# Exploring a minibinder interface on a Thoeris anti-defense 2-like protein

The target was a Thoeris anti-defense 2-like domain-containing protein from Enterocloster.

Target sequence: MIFKEAYEALKQGADIKRPSWKGFWRKEDETIVMYCKDGSKVPFMETECIFVDIDHMMADDWEIVDWDSITGLDVSTFTFGEAISRMKRGERVARKGWNGRNQYIQLATNISYIDADGNAVNVEHEAIGNKAIAFVGTSGVQMGWLASQADMLAEDWVLVE

Starting minibinder: NNERLEELFYKLLYGSEGEEEYARVARELLDELERRFGKEPTADAQEIVKRAFYRVMRRLMRQ

This is the structural model for those sequences.
Amino acid sequence: MIFKEAYEALKQGADIKRPSWKGFWRKEDETIVMYCKDGSKVPFMETECIFVDIDHMMADDWEIVDWDSITGLDVSTFTFGEAISRMKRGERVARKGWNGRNQYIQLATNISYIDADGNAVNVEHEAIGNKAIAFVGTSGVQMGWLASQADMLAEDWVLVE
Amino acid sequence: NNERLEELFYKLLYGSEGEEEYARVARELLDELERRFGKEPTADAQEIVKRAFYRVMRRLMRQ
């Protein structure tokens, strides 16, 4: 497609690239951000050579990135730090490699439970540390998910739903 | 001074209808860039062009 058509798709949230690129262009705020093959993110105003970028706009081979078919540069993923921030906003996150879309972690708050004697504990939610990361799996919920070093250093975290 | 560049960028991103008009606008833009800045543009030329494009892009992205 010509750049004008790709630009319209970009304005609506699509990522756009030329066929030979490992990188792509994405709308962030009111600008184009160039996601380069080396992993760098370059806002359009910070480009090294605008004339090269304009030359790309003259091409008619622009395409919309199909993330389901592309594995070399994945930007739907984020670090564990971003995963924590997303959970604090009430979002669900998972490692990309976790099988089944029903496996995720989320922040649990206002936690109470029934003890072995049948007593409700912390029903007024006054206890310090009234928050935990819950792992939701195929067989139920694990309150108090234990992050491994691999989980904390991972960059393949994704949003669930 | 930048009115011509901004007009051409506007036509490139919004105002052109179909591939023929787009290709004509694209050629006009390349010719205007070469006319004003030559074939080996300076850092100052790049800043002028970035600002012109950014103004048009920002206007069109405000929806």

All structures and substitution effects here were computed, not measured, with each outcome inferred from how a prediction model scored the interface.

## Helix 2 and the loop before it

The first round made L33->V in the binder's helix 2, where leucine rested against target F51 and I54. The variant scored far below the parent sequence, the best design so far. Valine reached only F51, suggesting that it was too short to span this hydrophobic patch.

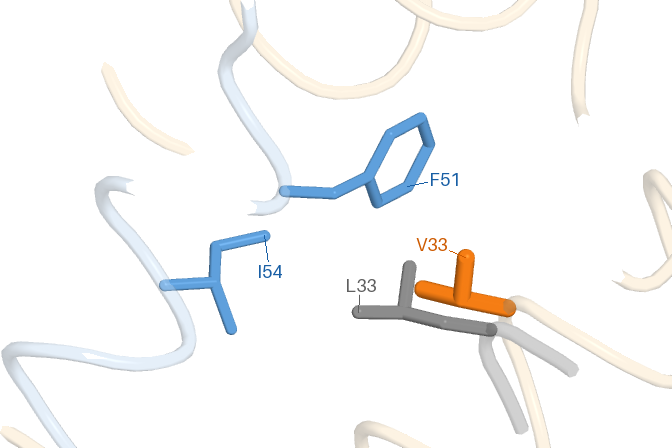
L33->V beside target F51 and I54, with the old side chain gray, the new one orange and target residues blue. In every panel, a dashed line is a polar contact in that particular model; a bond that most other predictions lack is treated as absent in the text.

Next came S16->Y/E47->M. The binder's loop residue S16 only grazed target K4, as E47 in helix 3 did target M45. The pair was predicted to be severely damaging. The model could no longer place the binder reliably, and the sparse original contacts did not explain why.

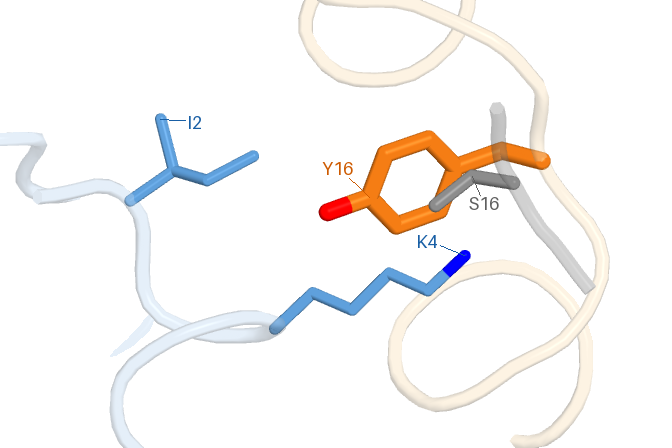
S16->Y with target I2 and K4.

## Around target F3, K4, Y7 and M57

L13->M/F53->M changed a leucine in helix 1 that lay against target F3 and Y7, and a phenylalanine in helix 3 that met target F44 and M57. It was expected to hurt binding. Both methionines kept those partners, and binder M53 added target I54. Their flexibility may have carried a cost, though neither was tested alone.

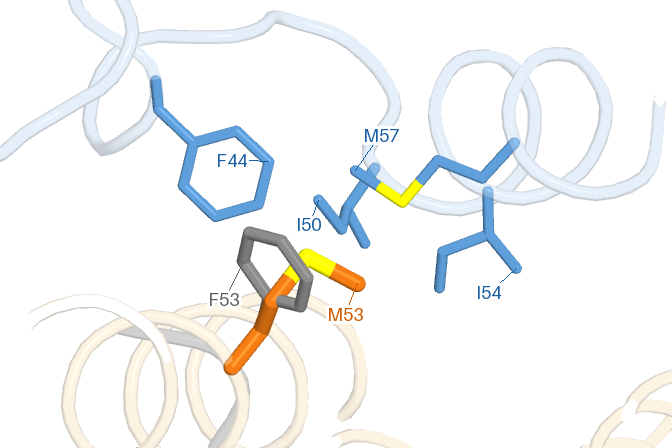
F53->M among target F44, I50, I54 and M57.

In L12->I/L60->A, binder L12 had touched target M58, while L60 had leaned on target Y7 and hydrogen-bonded through its backbone to target K11. This design was inferior by the score. The isoleucine lost M58, the alanine kept Y7 without the K11 bond, and binder R58 lost its salt bridge to target E30. Any of these losses could have contributed.

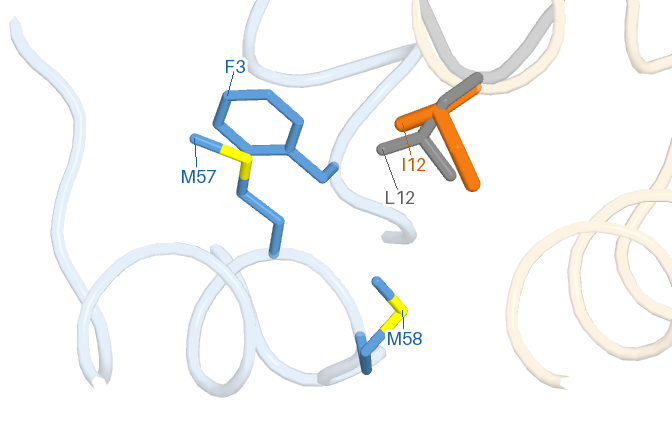
L12->I near target F3, M57 and M58.

Y14->P replaced a binder loop residue that just brushed target K4. It was predicted to impair binding greatly, even though binder P14 and S16 both formed backbone hydrogen bonds to K4. The contacts offered no explanation, but proline's rigid backbone may have strained the turn after helix 1.

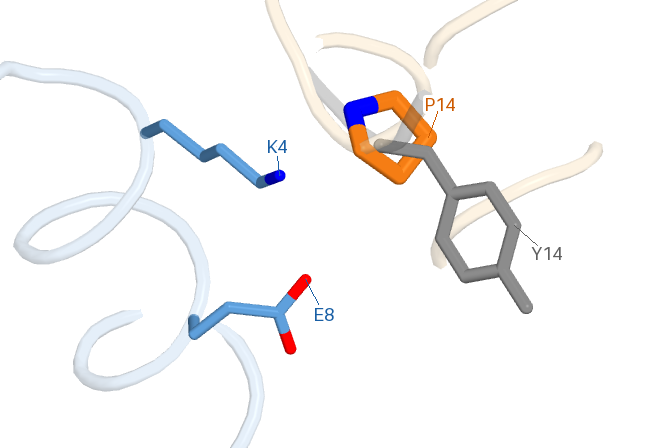
Y14->P with target K4 and E8.

## Target residues M45 to I54

L33->I/E47->D revisited the binder leucine on target F51 and I54, along with the glutamate at the fringe of target M45. The result scored below the parent sequence. Aspartate remained peripheral, while isoleucine, like valine, lost I54. Branching close to the backbone may suit position 33 poorly, although this pair did not isolate that effect.

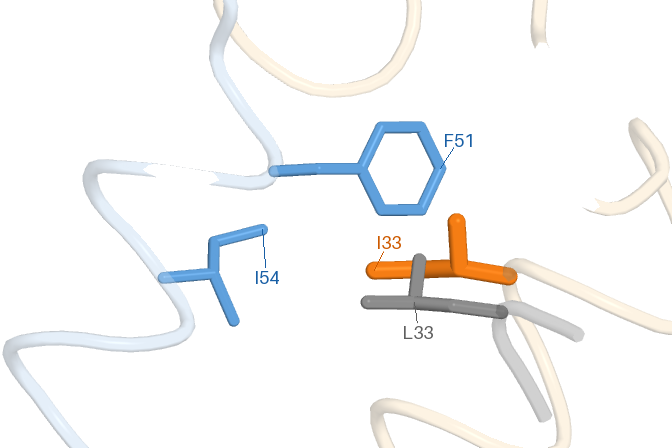
L33->I beside target F51 and I54.

The following round tried E19->N/K50->G. Binder E19 had contacted target I2, and binder K50 had lain along target M45, T47 and I50, hydrogen-bonding to the backbones of the first two. The prediction was for impaired binding. Asparagine scarcely reached I2, and glycine gave up both bonds and nearly all the packing. Losing lysine's long stem and charged tip was a plausible cause, though the other substitution may have shared in it.

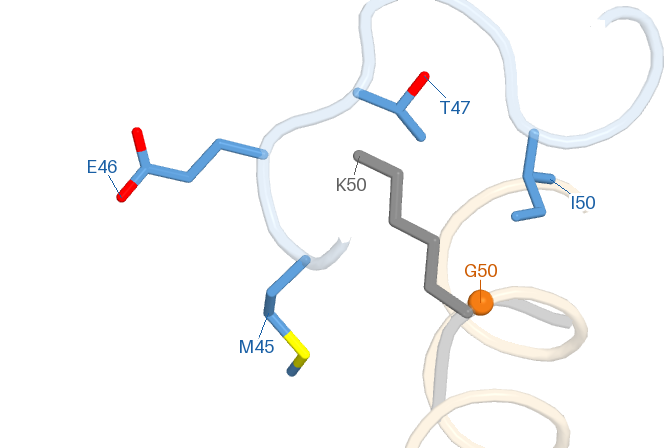
K50->G with target M45, E46, T47 and I50.

## The target's aromatic patch and M58

L13->S altered only the binder leucine lying on target F3 and Y7. The score fell far below that of the parent sequence, and no dependable binding arrangement emerged. A small, polar serine probably could not cover the two aromatic rings.

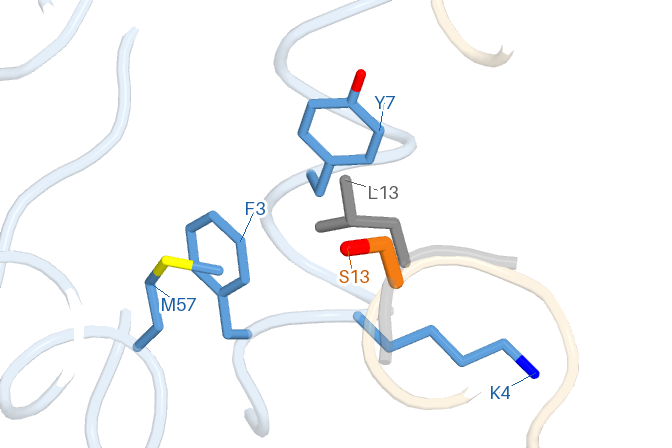
L13->S near target F3, K4, Y7 and M57.

With L30->F, an aromatic ring replaced a helix 2 leucine that touched target M58. This was expected to hurt. Phenylalanine retained M58 and also reached target I54 and D55, so extra contact did not guarantee a better fit. The ring may have crowded the site or shielded the aspartate from water.

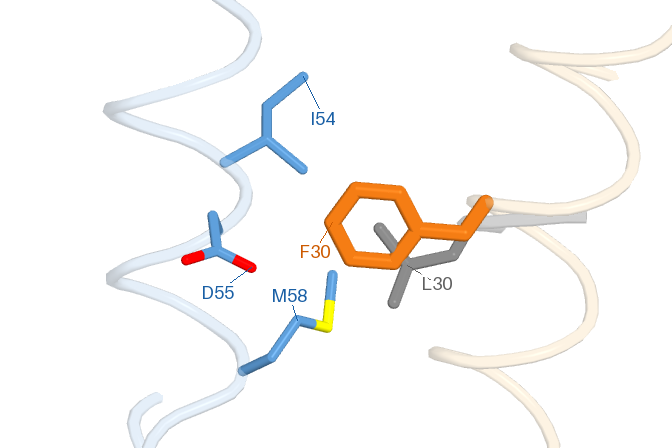
L30->F against target I54, D55 and M58.

L12->I/M57->L paired the binder leucine on target M58 with binder M57, which nestled against target Y7, T31 and I32 and made a backbone hydrogen bond to Y7. By the score, it was inferior. Isoleucine held on to M58 this time, while the new leucine lost T31 and the hydrogen bond. Methionine's reach may have mattered, but L12->I, present in both unfavorable pairs, was also a suspect.

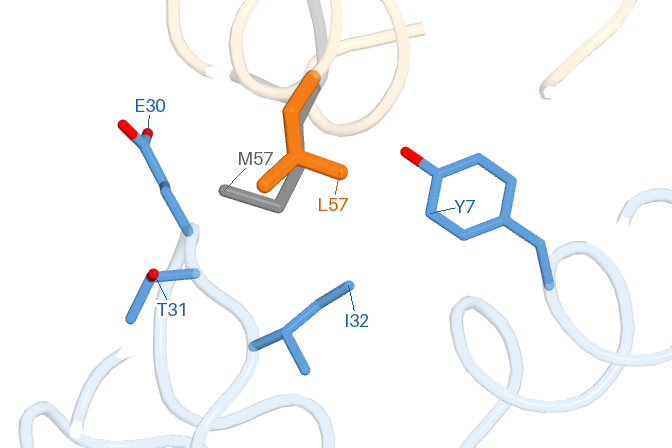
M57->L with target Y7, E30, T31 and I32.

## Target I50, F51 and the first helix

V49->T put a hydroxyl into helix 3, where the binder's valine touched target I50 and F51. It was predicted to be tolerated, scoring about level with the parent sequence, and was not kept. Threonine preserved both contacts, probably because its shape is so close to valine's.

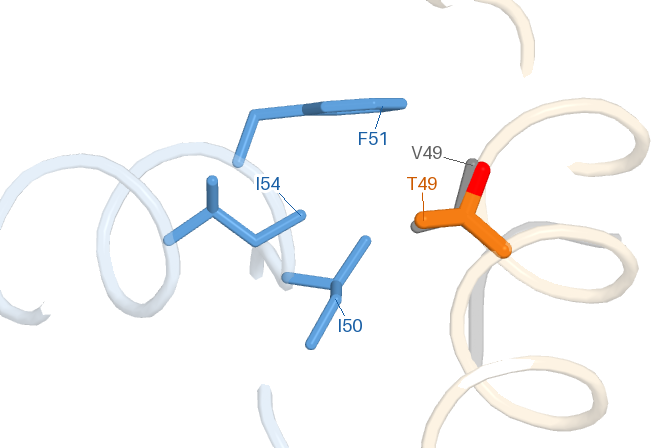
V49->T beside target I50, F51 and I54.

Another round combined L13->I/E47->H, changing the binder leucine on target F3 and Y7 and the glutamate skimming target M45. The pair was expected to hurt badly, and the modelled placement became unreliable. Every replacement of L13 had now accompanied a decline, consistent with a need for leucine's shape, though the histidine's part remained unknown.

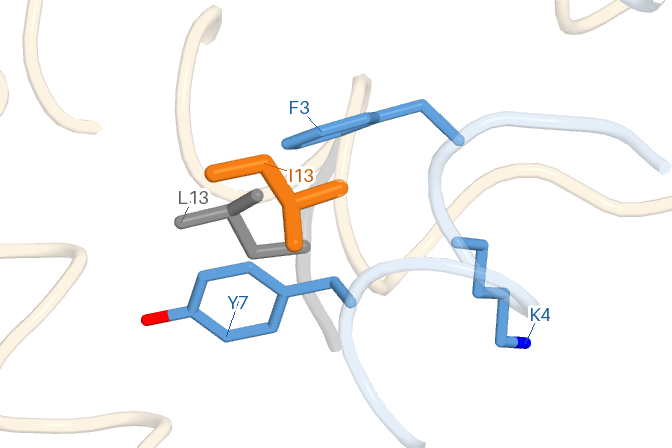
L13->I near target F3, K4 and Y7.

Y22->Q/Q46->N changed two well-connected binder residues. Y22 had covered target I2, F3 and K4 and hydrogen-bonded to the backbone of target M57. Q46 had touched target C49, I50 and F51, bonding to the I50 backbone. The variant scored below the parent sequence. Glutamine at 22 retained only I2, whereas asparagine at 46 traded some packing for an added backbone bond to target E48. The missing aromatic ring seemed the likelier cause, without being isolated.

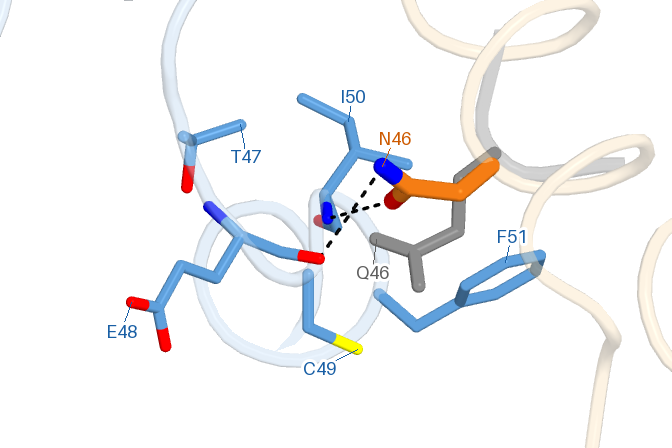
Q46->N with target T47, E48, C49, I50 and F51.

P41->L replaced the proline between the binder's helices 2 and 3, which sat against target F51. The model predicted impaired binding. Leucine still met F51, but binder L30 lost target M58, hinting that proline helped hold the neighboring helix in position.

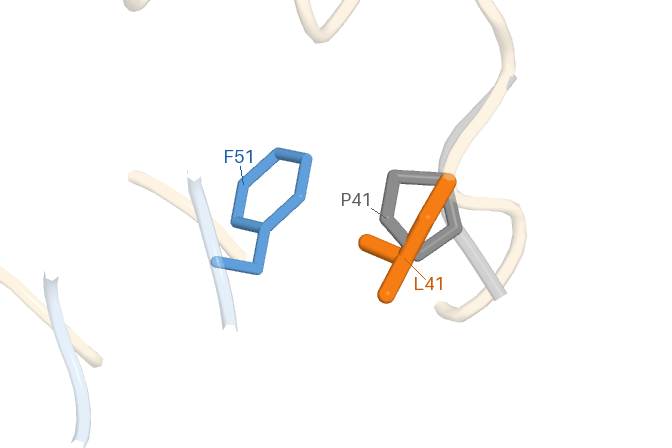
P41->L beside target F51.

## Helix 3, from target E30 to I50

In S16->D/R62->H, the binder's serine had been at the edge of target K4, and its arginine had formed a salt bridge with target E30. The combination was predicted to be damaging. Aspartate stayed marginal, histidine made only a hydrogen bond to E30, and binder R58 lost its own bridge there. Losing both charge pairs might have mattered, as might the new aspartate.

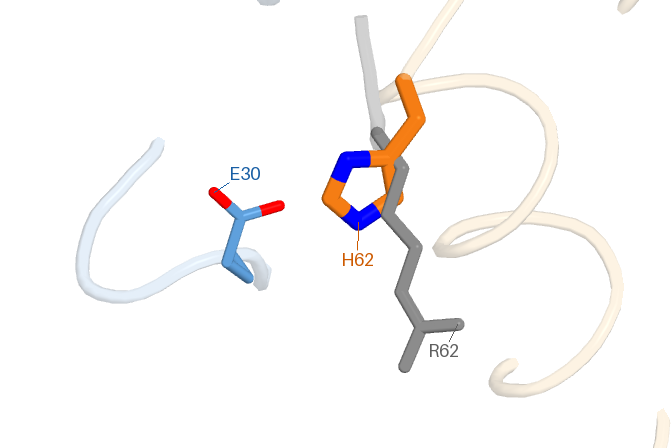
R62->H with target E30.

Q46->N/F53->L changed the binder glutamine on target C49, I50 and F51, together with the phenylalanine on target F44 and M57. It scored above the parent sequence and took its place. Asparagine bonded to the backbones of target E48 and I50, leucine added target I50 to the existing partners, and binder M57 gained target F44 and M57 while leaving T31. A smaller leucine may have let helix 3 settle more snugly. Still, Q46->N had also appeared in an inferior pair, and neither substitution could claim the gain alone.

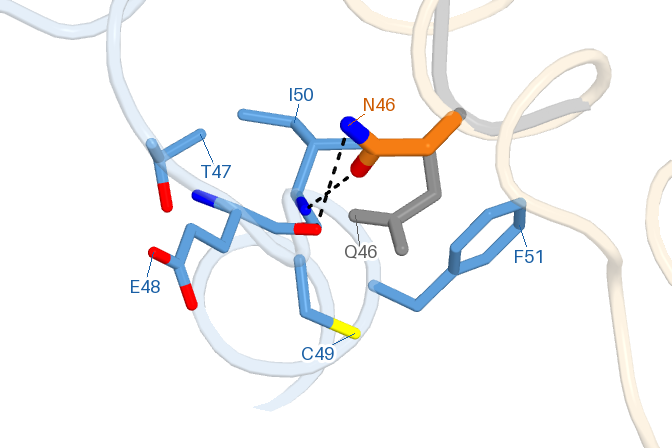
Q46->N alongside target T47, E48, C49, I50 and F51.

On this new parent sequence, R62->I removed the binder arginine that touched and paired with target E30. The score was essentially unchanged, and the substitution was not carried forward. Isoleucine hardly reached E30, so this salt bridge looked dispensable, perhaps because binder R58 lay nearby. That argued against the loss of R62 alone explaining the histidine pair's decline.

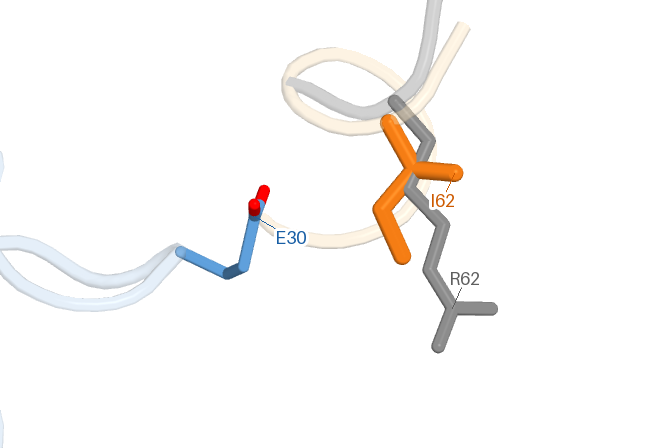
R62->I with target E30.

## Target methionines M58 and M45

A26->M lengthened a small helix 2 residue facing target M58. It was predicted to be advantageous and joined the parent sequence. Methionine kept that partner, while binder L12 gained contact with M58 and binder F37 with target F51. Fuller hydrophobic packing apparently outweighed the loss of binder E19's contact with target I2 and binder Y22's bond to the target M57 backbone.

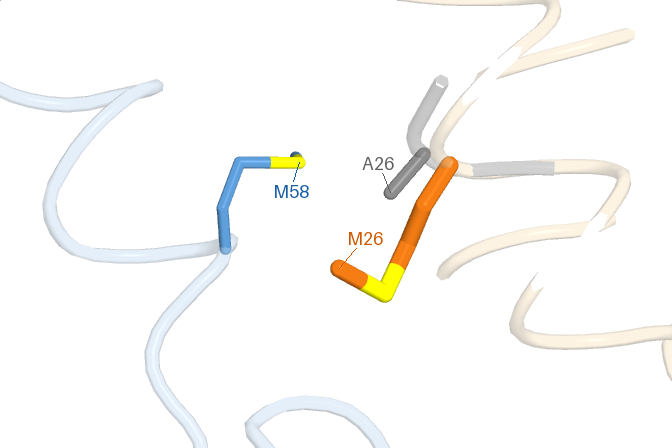
A26->M against target M58.

Y54->P replaced a binder tyrosine that rested on target M45 from within helix 3. The design was far inferior by the score. Proline still touched M45, but binder L12, L33 and F37 lost target M58, I54 and F51, respectively. Lacking a backbone amide hydrogen, proline probably distorted the helix and shifted the wider interface.

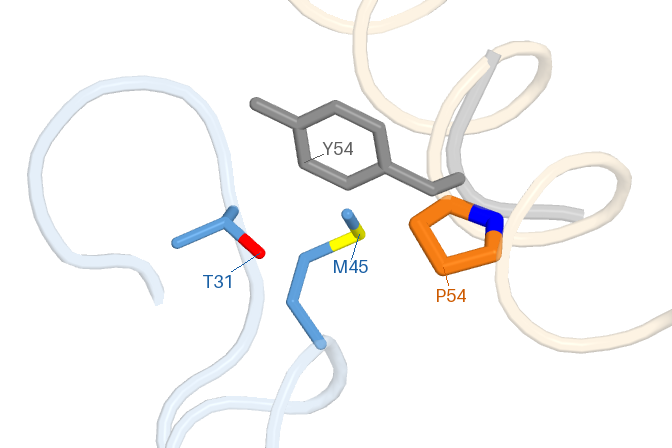
Y54->P near target T31 and M45.

## What this target wants from a binder

The best design carried A26->M/Q46->N/F53->L and scored far above the starting sequence, with a confidently predicted interface.

Final minibinder: NNERLEELFYKLLYGSEGEEEYARVMRELLDELERRFGKEPTADANEIVKRALYRVMRRLMRQ

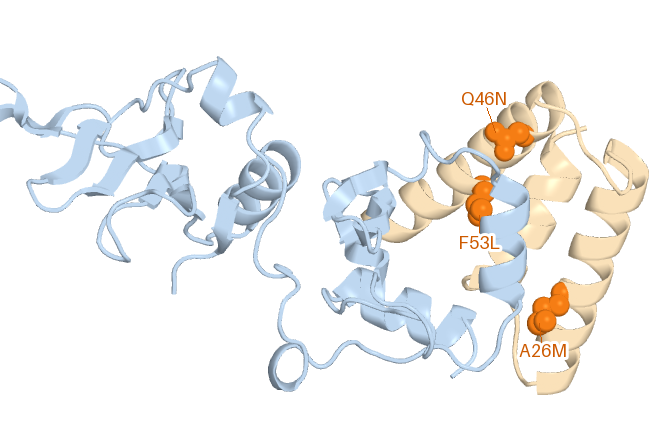
The final complex, with the target pale blue, the binder pale orange and side chains that differ from the start as orange spheres.

The predictions favored a hydrophobic interface with carefully matched shapes. The clearest preferences were binder L13 on target F3 and Y7, L33 spanning target F51 and I54, and M26 with L30 around target M58. Proline was preferred at binder position 41, while position 49 accepted valine or threonine.

Evidence from paired substitutions was less certain. It favored binder N46 bonding to the target's E48 and I50 backbones together with L53 against target F44, I50 and M57. It also supported keeping the binder's aromatic Y22, long and charged K50, flexible M57, and leucines at 12 and 60. The salt bridge from binder R62 appeared optional.

The predictions argued against proline at binder positions 14 and 54, serine at 13, valine at 33 and phenylalanine at 30, and more tentatively against isoleucine in place of the interface leucines.